The starting design is a minibinder of 88 residues that sits against the MD-2-related lipid-recognition domain-containing protein of Strigamia maritima.

Target sequence: MASKTFSFFALAIIAVFIHSGHADLQYTDCGSKTGTLEKVDMIPPCVTEVCTLPSGQNVTIKLTFKSNEVAKSVTAVVHGLIGGLPFPFPLPNPNACQDSGLTCPLQASTEYQYHEELPILSSYPKLAVTIKYELVDENKEDIVCVEIPSQIK

Starting binder sequence: MSAKELTKEEAKEALKEFLELVETGEGLFYTEDKEKFYVIPYPGNLFIKIVNGKLYIVSSKGIKEYNLKNEKEKEEAKKILKKLLEEV

Predicted structure:
């Protein structure tokens, strides 16, 4: 009866799929050109497919990426996409070379961890929004581009 | 520069600016590189902008779009902006 072992291994594979972990932050790379996104984190943590953006609070965005270029400057640009329409979400500190965990100039083939506070103003409408978060170099080219499906509540 | 919520007076001035852009036709010159937008906290939380010949008003109820090259839609845009201005 050694032939029954293949059926047991097939069932074990199925069981592994049903033990999937907790939902992670869902993001899309929207055009990272001179860098490679490695990880996207949020505080408060995103534990669903759609991240909650609490109205009237700041959300911390963390981007781990590898730079594939020497970048003399890095500017953070944030938009909320609503029905595909971009609306600016201003950062208090758009200069990613200061107090954001980066040391400029960025070096090629080097990993960086970016962080910044994104204000969710109480005056923003409470709706579904995709956060488009860009780090751009001195040539206005995307080092990284991430889109995070979200809901302002 | 920091993200700031508009005061009632700033919101009123922003709405007056949009109304003027629609009335004069100057809103037609705004492009994706030079869009005009505000976050309007009154009478309800709104994103509002003019770009590519259209006025967009976004609330929790959805997106309203007005083609400013269309005379009927331009008149509707003026009416809604005046109503919003009265409600601030």
């Amino acid at each position: 009866m050694a032939s029954k072992t293949f059926s047991f291994f097939a069932l074990a594979i199925i069981a592994v799929f049903i033990h999937s972990g907790h939902a992670d932050l869902q993001y899309t790379d929207c055009g990272s050109k001179t860098g490679t996104l490695e990880k996207v984190d949020m505080i408060p943590p995103c534990v669903t497919e759609v991240c909650t953006l609490p109205s009237g609070q700041n959300v911390t965005i963390k981007l781990t990426f590898k730079s594939n270029e020497v970048a003399k400057s890095v500017t953070a640009v944030v938009h909320g996409l609503i029905g595909g329409l971009p609306f600016p979400f201003p950062l208090p500190n758009p200069n990613a070379c200061q107090d954001s965990g980066l040391t400029c100039p960025l070096q090629a083939s080097t990993e960086y961890q970016y962080h910044e506070e994104l204000p969710i103003l109480s005056s923003y409408p409470k709706l579904a929004v995709t956060i488009k978060y860009e780090l751009v170099d001195e040539n206005k080219e995307d080092i990284v581009c991430v889109e995070i499906p979200s809901q302002i509540k | 520069m920091s993200a700031k919520e508009l005061t009632k007076e700033e919101a009123k001035e922003a709405l007056k600016e949009f109304l003027e852009l629609v009335e004069t036709g100057e809103g037609l010159f705004y492009t994706e590189d030079k869009e005009k937008f505000y976050v309007i906290p009154y009478p309800g939380n709104l994103f509002i902008k003019i770009v590519n010949g259209k006025l967009y008003i976004v609330s929790s109820k959805g997106i309203k779009e007005y083609n400013l090259k269309n005379e009927k839609e331009k008149e509707e845009a003026k009416k809604i902006l005046k109503k919003l201005l009265e409600e601030v």

The binder's strands, through Phe37, Val39, Phe47, Lys49, Tyr56, Val58 and Ile63, cover a largely hydrophobic patch formed by the target's Ile82, Leu85 to Phe89, and Ser123 to Pro125. From the binder's loops, Ala3, Glu5 and Asn45 reach the target's Pro90 and its stretch from Pro119 to Pro125. All structures and changes in binding described here are computed from modelled interfaces, and none is measured. Each round mutates the parent, meaning the best design so far.

## Round 1: Phe47Tyr/Tyr56Ile

Both mutations lie in binder strands. Phe47 rests on the target's Ile82, Phe87, Phe89, Tyr124 and Pro125, and Tyr56 on its Leu85. The predicted outcome is a large loss of binding. The model cannot place the binder reliably, so neither new contacts nor individual effects can be read.

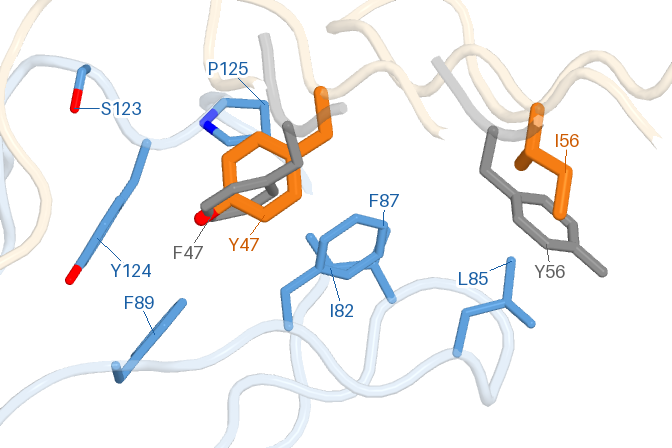
Phe47Tyr/Tyr56Ile near the target's Ile82, Leu85, Phe87 and Tyr124, with old side chains gray, new ones orange and target residues blue. The close-ups each come from a single predicted structure, whose polar contacts are dashed; some don't hold up in repeat predictions, and the text doesn't count them.

## Round 2: Ser2Lys/Leu46Met

The binder's Ser2, in a loop, only grazes the target's Pro92, while Leu46, in the second strand, brushes Ser123 and Pro125. According to the prediction, the pair makes the binder better at holding the target, and this design becomes the parent. Lys2 finds no lasting partner and Met46 remains peripheral. Elsewhere, the binder's Pro41 gains contact with Ser123 and Ala3 leaves Pro119. The contacts offer no clear explanation.

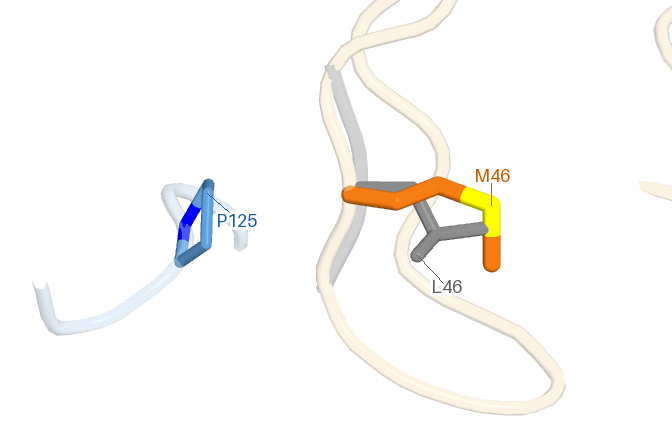
Leu46Met beside the target's Pro125.

## Round 3: Val39Arg

Val39, in the binder's first strand, lies against the target's Ser123 and Tyr124. Relative to the parent, modelled binding deteriorates sharply. Arg39 reaches Pro90, Leu121 and Tyr124, while the binder's Pro41 loses Ser123 and Asn45 loses its packing and hydrogen bond with Tyr124. A long, charged side chain probably fits poorly among these largely nonpolar neighbours.

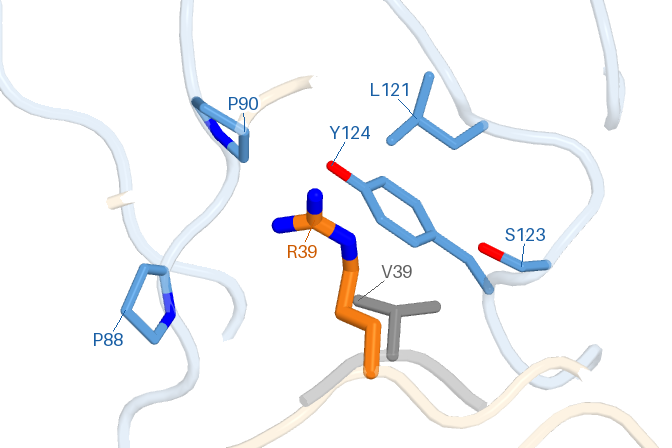
Val39Arg with the target's Pro90, Leu121, Ser123 and Tyr124.

## Round 4: Phe47Leu

This mutation replaces the binder ring that spans the target's Ile82, Phe87, Phe89, Tyr124 and Pro125. The computed outcome is a loss of binding. Leu47 retains only Phe87 and Pro125, suggesting that in this parent the smaller side chain leaves the hydrophobic site underfilled.

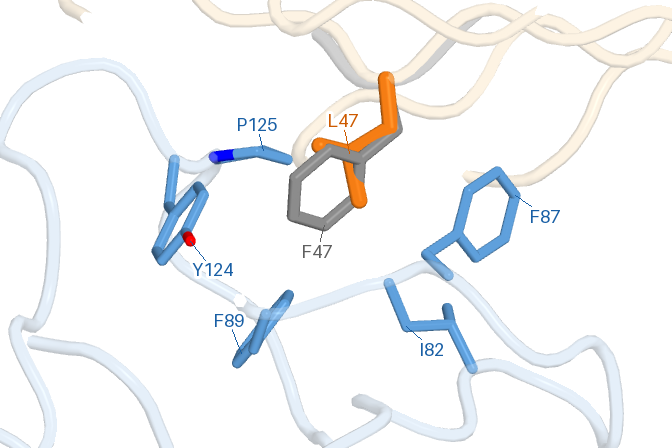
Phe47Leu among the target's Ile82, Phe87, Phe89, Tyr124 and Pro125.

## Round 5: Phe47Tyr

The same binder ring, with the same target neighbours, now receives a hydroxyl group. The model finds the binder much worse at holding the target. Tyr47 keeps all the partners of phenylalanine, and the binder's Glu5 even gains hydrogen bonds to Ser123. The likely cost is burying a polar group without a hydrogen-bonding partner, which may also have contributed in round 1.

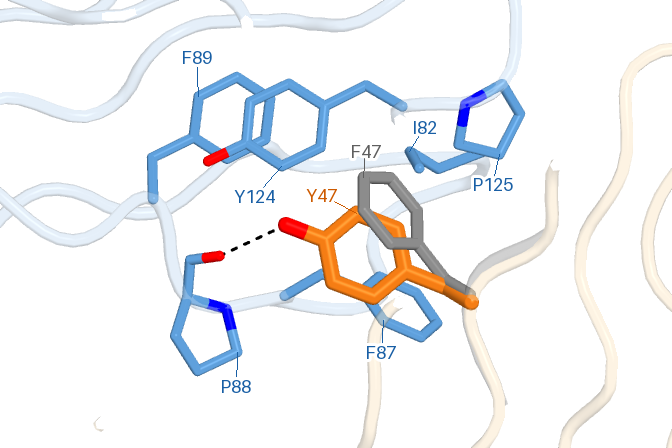
Phe47Tyr among the target's Ile82, Phe87, Phe89, Tyr124 and Pro125.

## Round 6: Asn45Thr/Lys49Glu

The binder's loop residue Asn45 hydrogen-bonds to the target backbone at Ser122 and Tyr124 and lies along Ser123 to Pro125. Lys49, in the second strand, bonds to the backbone of Pro86 and rests on Phe87. Predicted binding falls far below that of the parent, and no dependable arrangement emerges. Threonine may be too short to replace the amide, and glutamate cannot donate to a backbone carbonyl, but their effects are not separated.

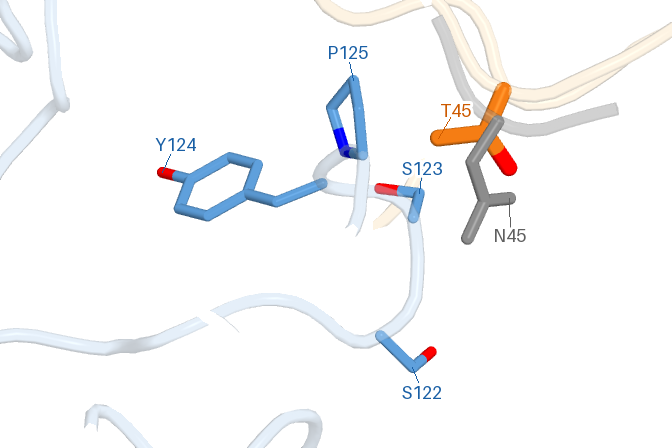
Asn45Thr beside the target's Ser122 to Pro125.

## Round 7: Pro41His/Lys49Thr

Pro41, in a binder loop, touches the target's Ser123, and Lys49 engages Pro86 and Phe87. The outcome is a large predicted loss of binding. His41 still meets Ser123 and Thr49 still meets Phe87, but the hydrogen bond to Pro86 disappears. Lysine's reach and terminal amine plausibly matter, although the histidine may share responsibility.

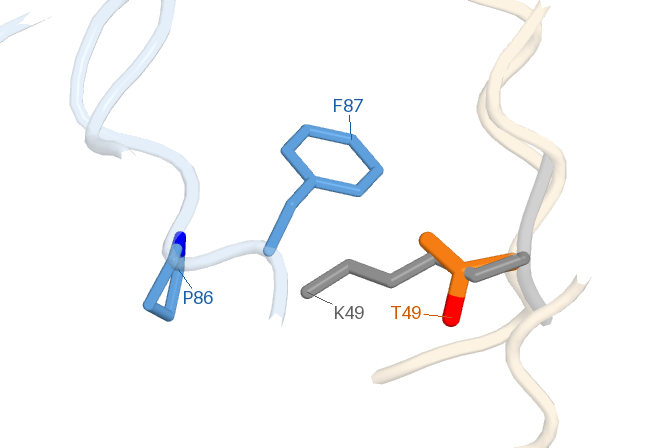
Lys49Thr with the target's Pro86 and Phe87.

## Round 8: Pro41Asn/Ile63Val

Pro41, the binder's contact with Ser123, changes along with Ile63, which covers the target's Ile82 and Leu85 from the fourth strand. According to the prediction, the binder holds the target less well. Asn41 preserves its contact, whereas Val63 scarcely reaches either partner, and the binder's Glu5 slips off Leu121. Looser hydrophobic packing or a more flexible loop could each contribute.

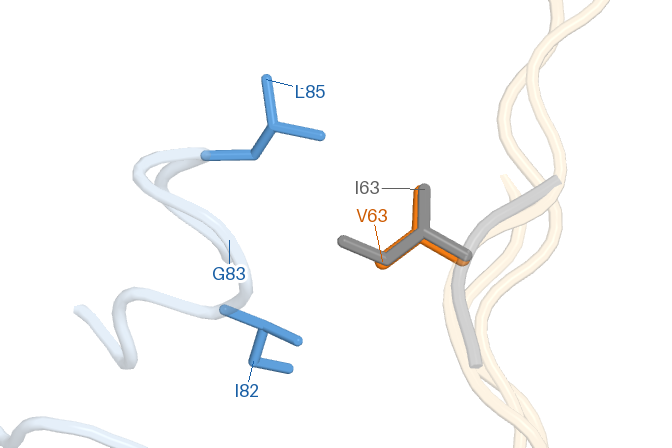
Ile63Val near the target's Ile82, Gly83 and Leu85.

## Round 9: Ala3Asn/Met46Phe

Ala3, near the binder's N terminus, sits on the target's Leu121, and Met46 skims Ser123 and Pro125. Compared with the parent, computed binding deteriorates. Both replacements keep those contacts, so the added bulk finds no new partner, while the binder's Pro41 loses Ser123. The cause remains unclear.

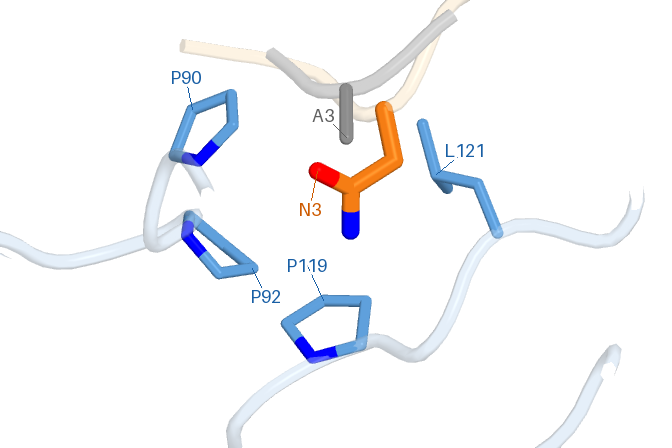
Ala3Asn near the target's Pro90, Pro92, Pro119 and Leu121.

## Round 10: Asn45Trp

Here the binder's Asn45, which bonds to the target backbone at Ser122 and Tyr124, changes alone. The modelled outcome is a severe loss of binding, with no reliable placement of the binder. Tryptophan is probably too bulky and cannot reproduce the amide's hydrogen bonding. Together with round 6, this suggests a need for asparagine's particular size and polarity.

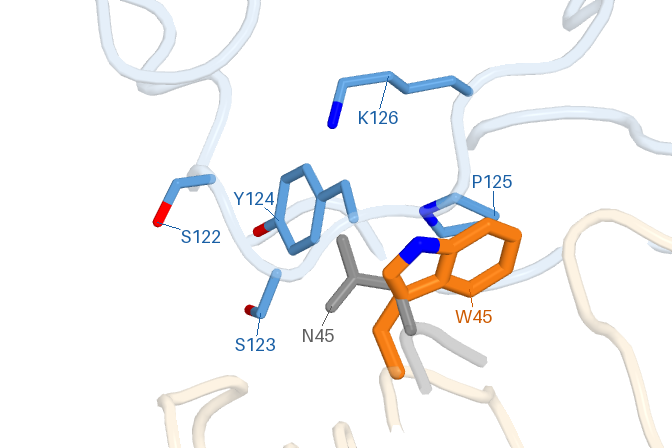
Asn45Trp beside the target's Ser122 to Lys126.

## Round 11: Asp33Glu/Phe47Leu

The binder's loop residue Asp33 has no stable target contact, while Phe47 fills the site between Ile82, Phe87, Phe89, Tyr124 and Pro125. The prediction leaves the binder about as good at holding the target, and the parent is retained. Glu33 stays clear, and Leu47 again touches only Phe87 and Pro125. The binder's Met1 gains Pro88 and Glu5 bonds to Ser123, while Ala3 and Pro41 lose Leu121 and Ser123 respectively. These shifts may offset the cost seen in round 4, though how Glu33 would cause them is not evident.

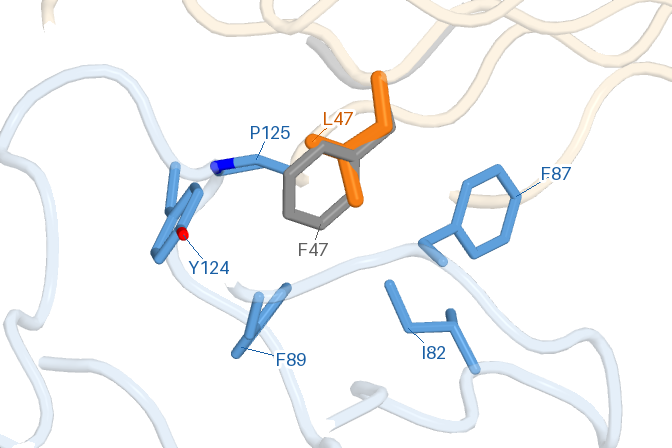
Phe47Leu with the target's Ile82, Phe87, Phe89, Tyr124 and Pro125.

## Round 12: Glu5Phe/Ser60Glu

Both positions lie in binder loops. Glu5 leans on the target's Leu121 and Ser123 and hydrogen-bonds to the backbone and side chain of Ser122, while Ser60 grazes Pro125 to Leu127. Against the parent, predicted binding deteriorates greatly. Phe5 keeps only Ser123, Glu60 stays marginal, and the binder's Ala3 gains Pro90. The lost hydrogen bonds are the likeliest cause, although Glu60 is not tested alone.

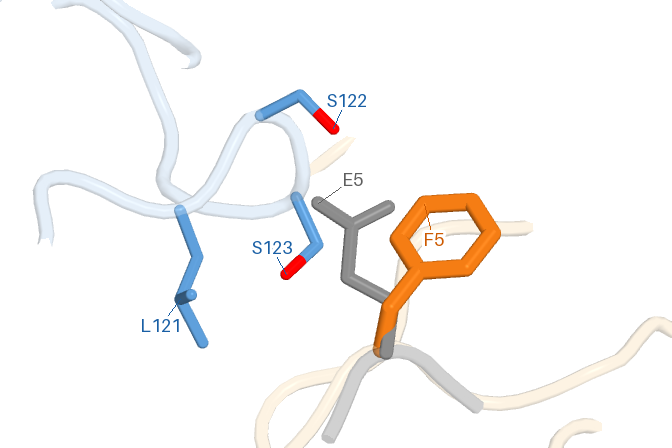
Glu5Phe with the target's Leu121, Ser122 and Ser123.

## Round 13: Val39Pro

Proline replaces the first-strand valine that contacts the target's Ser123 and Tyr124. The predicted outcome is a gain in binding, and the design becomes the parent. Pro39 touches only Tyr124. The binder's Glu5 adds hydrogen bonds to Ser123, Ala3 moves from Leu121 to Pro90, and Asn45 releases Tyr124. A compact, rigid residue may let the target loop settle more favorably than valine or arginine allows. Since Asn45 also releases Tyr124 in round 3, that change alone is unlikely to explain the earlier loss.

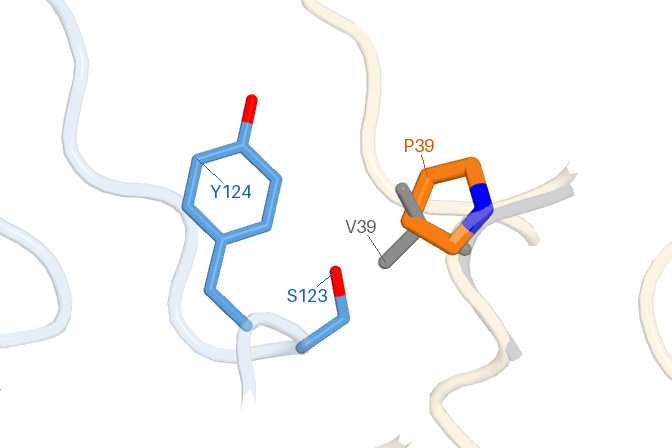
Val39Pro beside the target's Ser123 and Tyr124.

## Round 14: Tyr56Gln/Ser59Leu

Tyr56, in the binder's third strand, covers the target's Leu85, and the loop residue Ser59 lightly meets Pro125 and Leu127. According to the model, the pair makes the binder worse at holding the target. Gln56 contacts Phe87 instead of Leu85, while Leu59 remains at the margin. Losing the aromatic cover on Leu85 is a plausible cause, but it is not isolated.

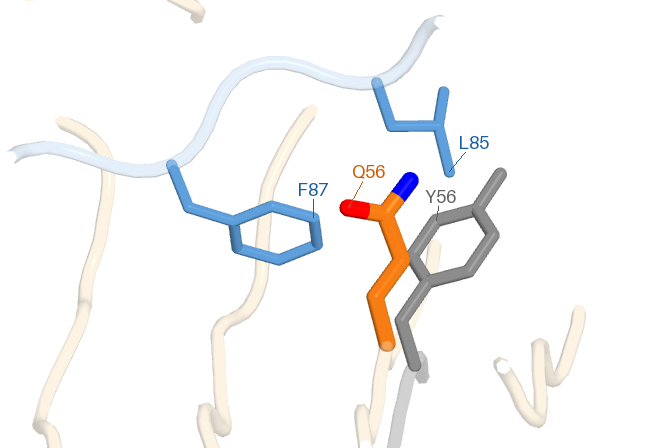
Tyr56Gln with the target's Leu85 and Phe87.

## Round 15: Glu5Asp/Phe47Leu

The binder's Glu5 now rests on the target's Leu121 and Ser122 and bonds to the backbones and side chains of Ser122 and Ser123. Phe47 still spans Ile82, Phe87, Phe89, Tyr124 and Pro125. Relative to the parent, computed binding improves, and both mutations are kept. Asp5 gives up only the bond to the Ser122 side chain, Leu47 touches Tyr124 as well as Phe87 and Pro125, and the binder's Met1 gains Pro88. The shorter acid, with Pro39 present, may seat the binder in a way that suits leucine, though neither mutation can be credited alone.

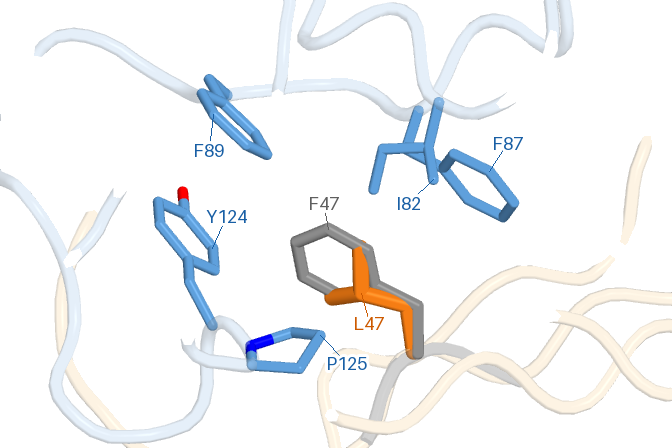
Phe47Leu amid the target's Ile82, Phe87, Phe89, Tyr124 and Pro125.

## The final design and what the target favors

The best design comes from round 15 and carries Ser2Lys/Glu5Asp/Val39Pro/Leu46Met/Phe47Leu. It is predicted to bind far better than the starting design, with a confidently modelled interface.

Final binder sequence: MKAKDLTKEEAKEALKEFLELVETGEGLFYTEDKEKFYPIPYPGNMLIKIVNGKLYIVSSKGIKEYNLKNEKEKEEAKKILKKLLEEV

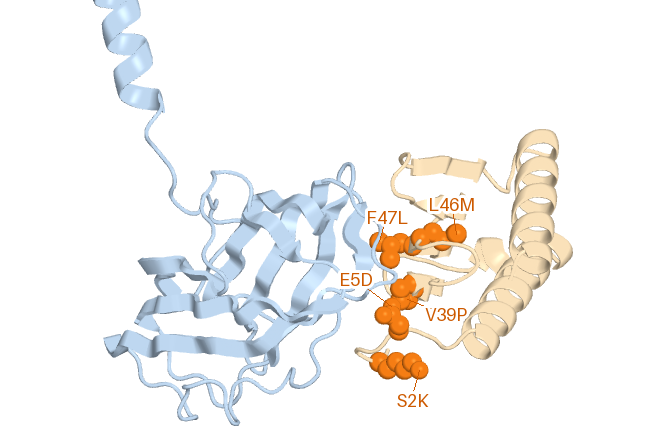
The final complex, with the target pale blue, the binder pale orange and side chains that differ from the start as orange spheres.

The predictions favor a nonpolar cover for the target's Ile82, Leu85, Phe87, Pro88, Tyr124 and Pro125, supplied by the binder's Phe37, Pro39, Leu47, Tyr56, Val58 and Ile63. Binder position 39 does best with compact proline. Position 47 needs a hydrophobic side chain without a hydroxyl, with the choice between phenylalanine and leucine depending on the other mutations. At the edge, the binder's Met1 and Ala3 lie along the target's Pro88 and Pro90 to Pro92.

Around this core, the model favors polar groups that meet the target's backbone: an acid at binder position 5 for Ser122 and Ser123, asparagine at 45 for Ser122, and lysine at 49 for Pro86. The binder's Met46 adds a backbone-to-backbone hydrogen bond with Ser123, which Pro41 also touches.

The clearest substitutions to avoid in the binder are arginine at 39, tryptophan at 45 and tyrosine at 47. On evidence from paired mutations only, the predictions also discourage removing the acid at 5, replacing Pro41 or Lys49, and shrinking Tyr56 or Ile63.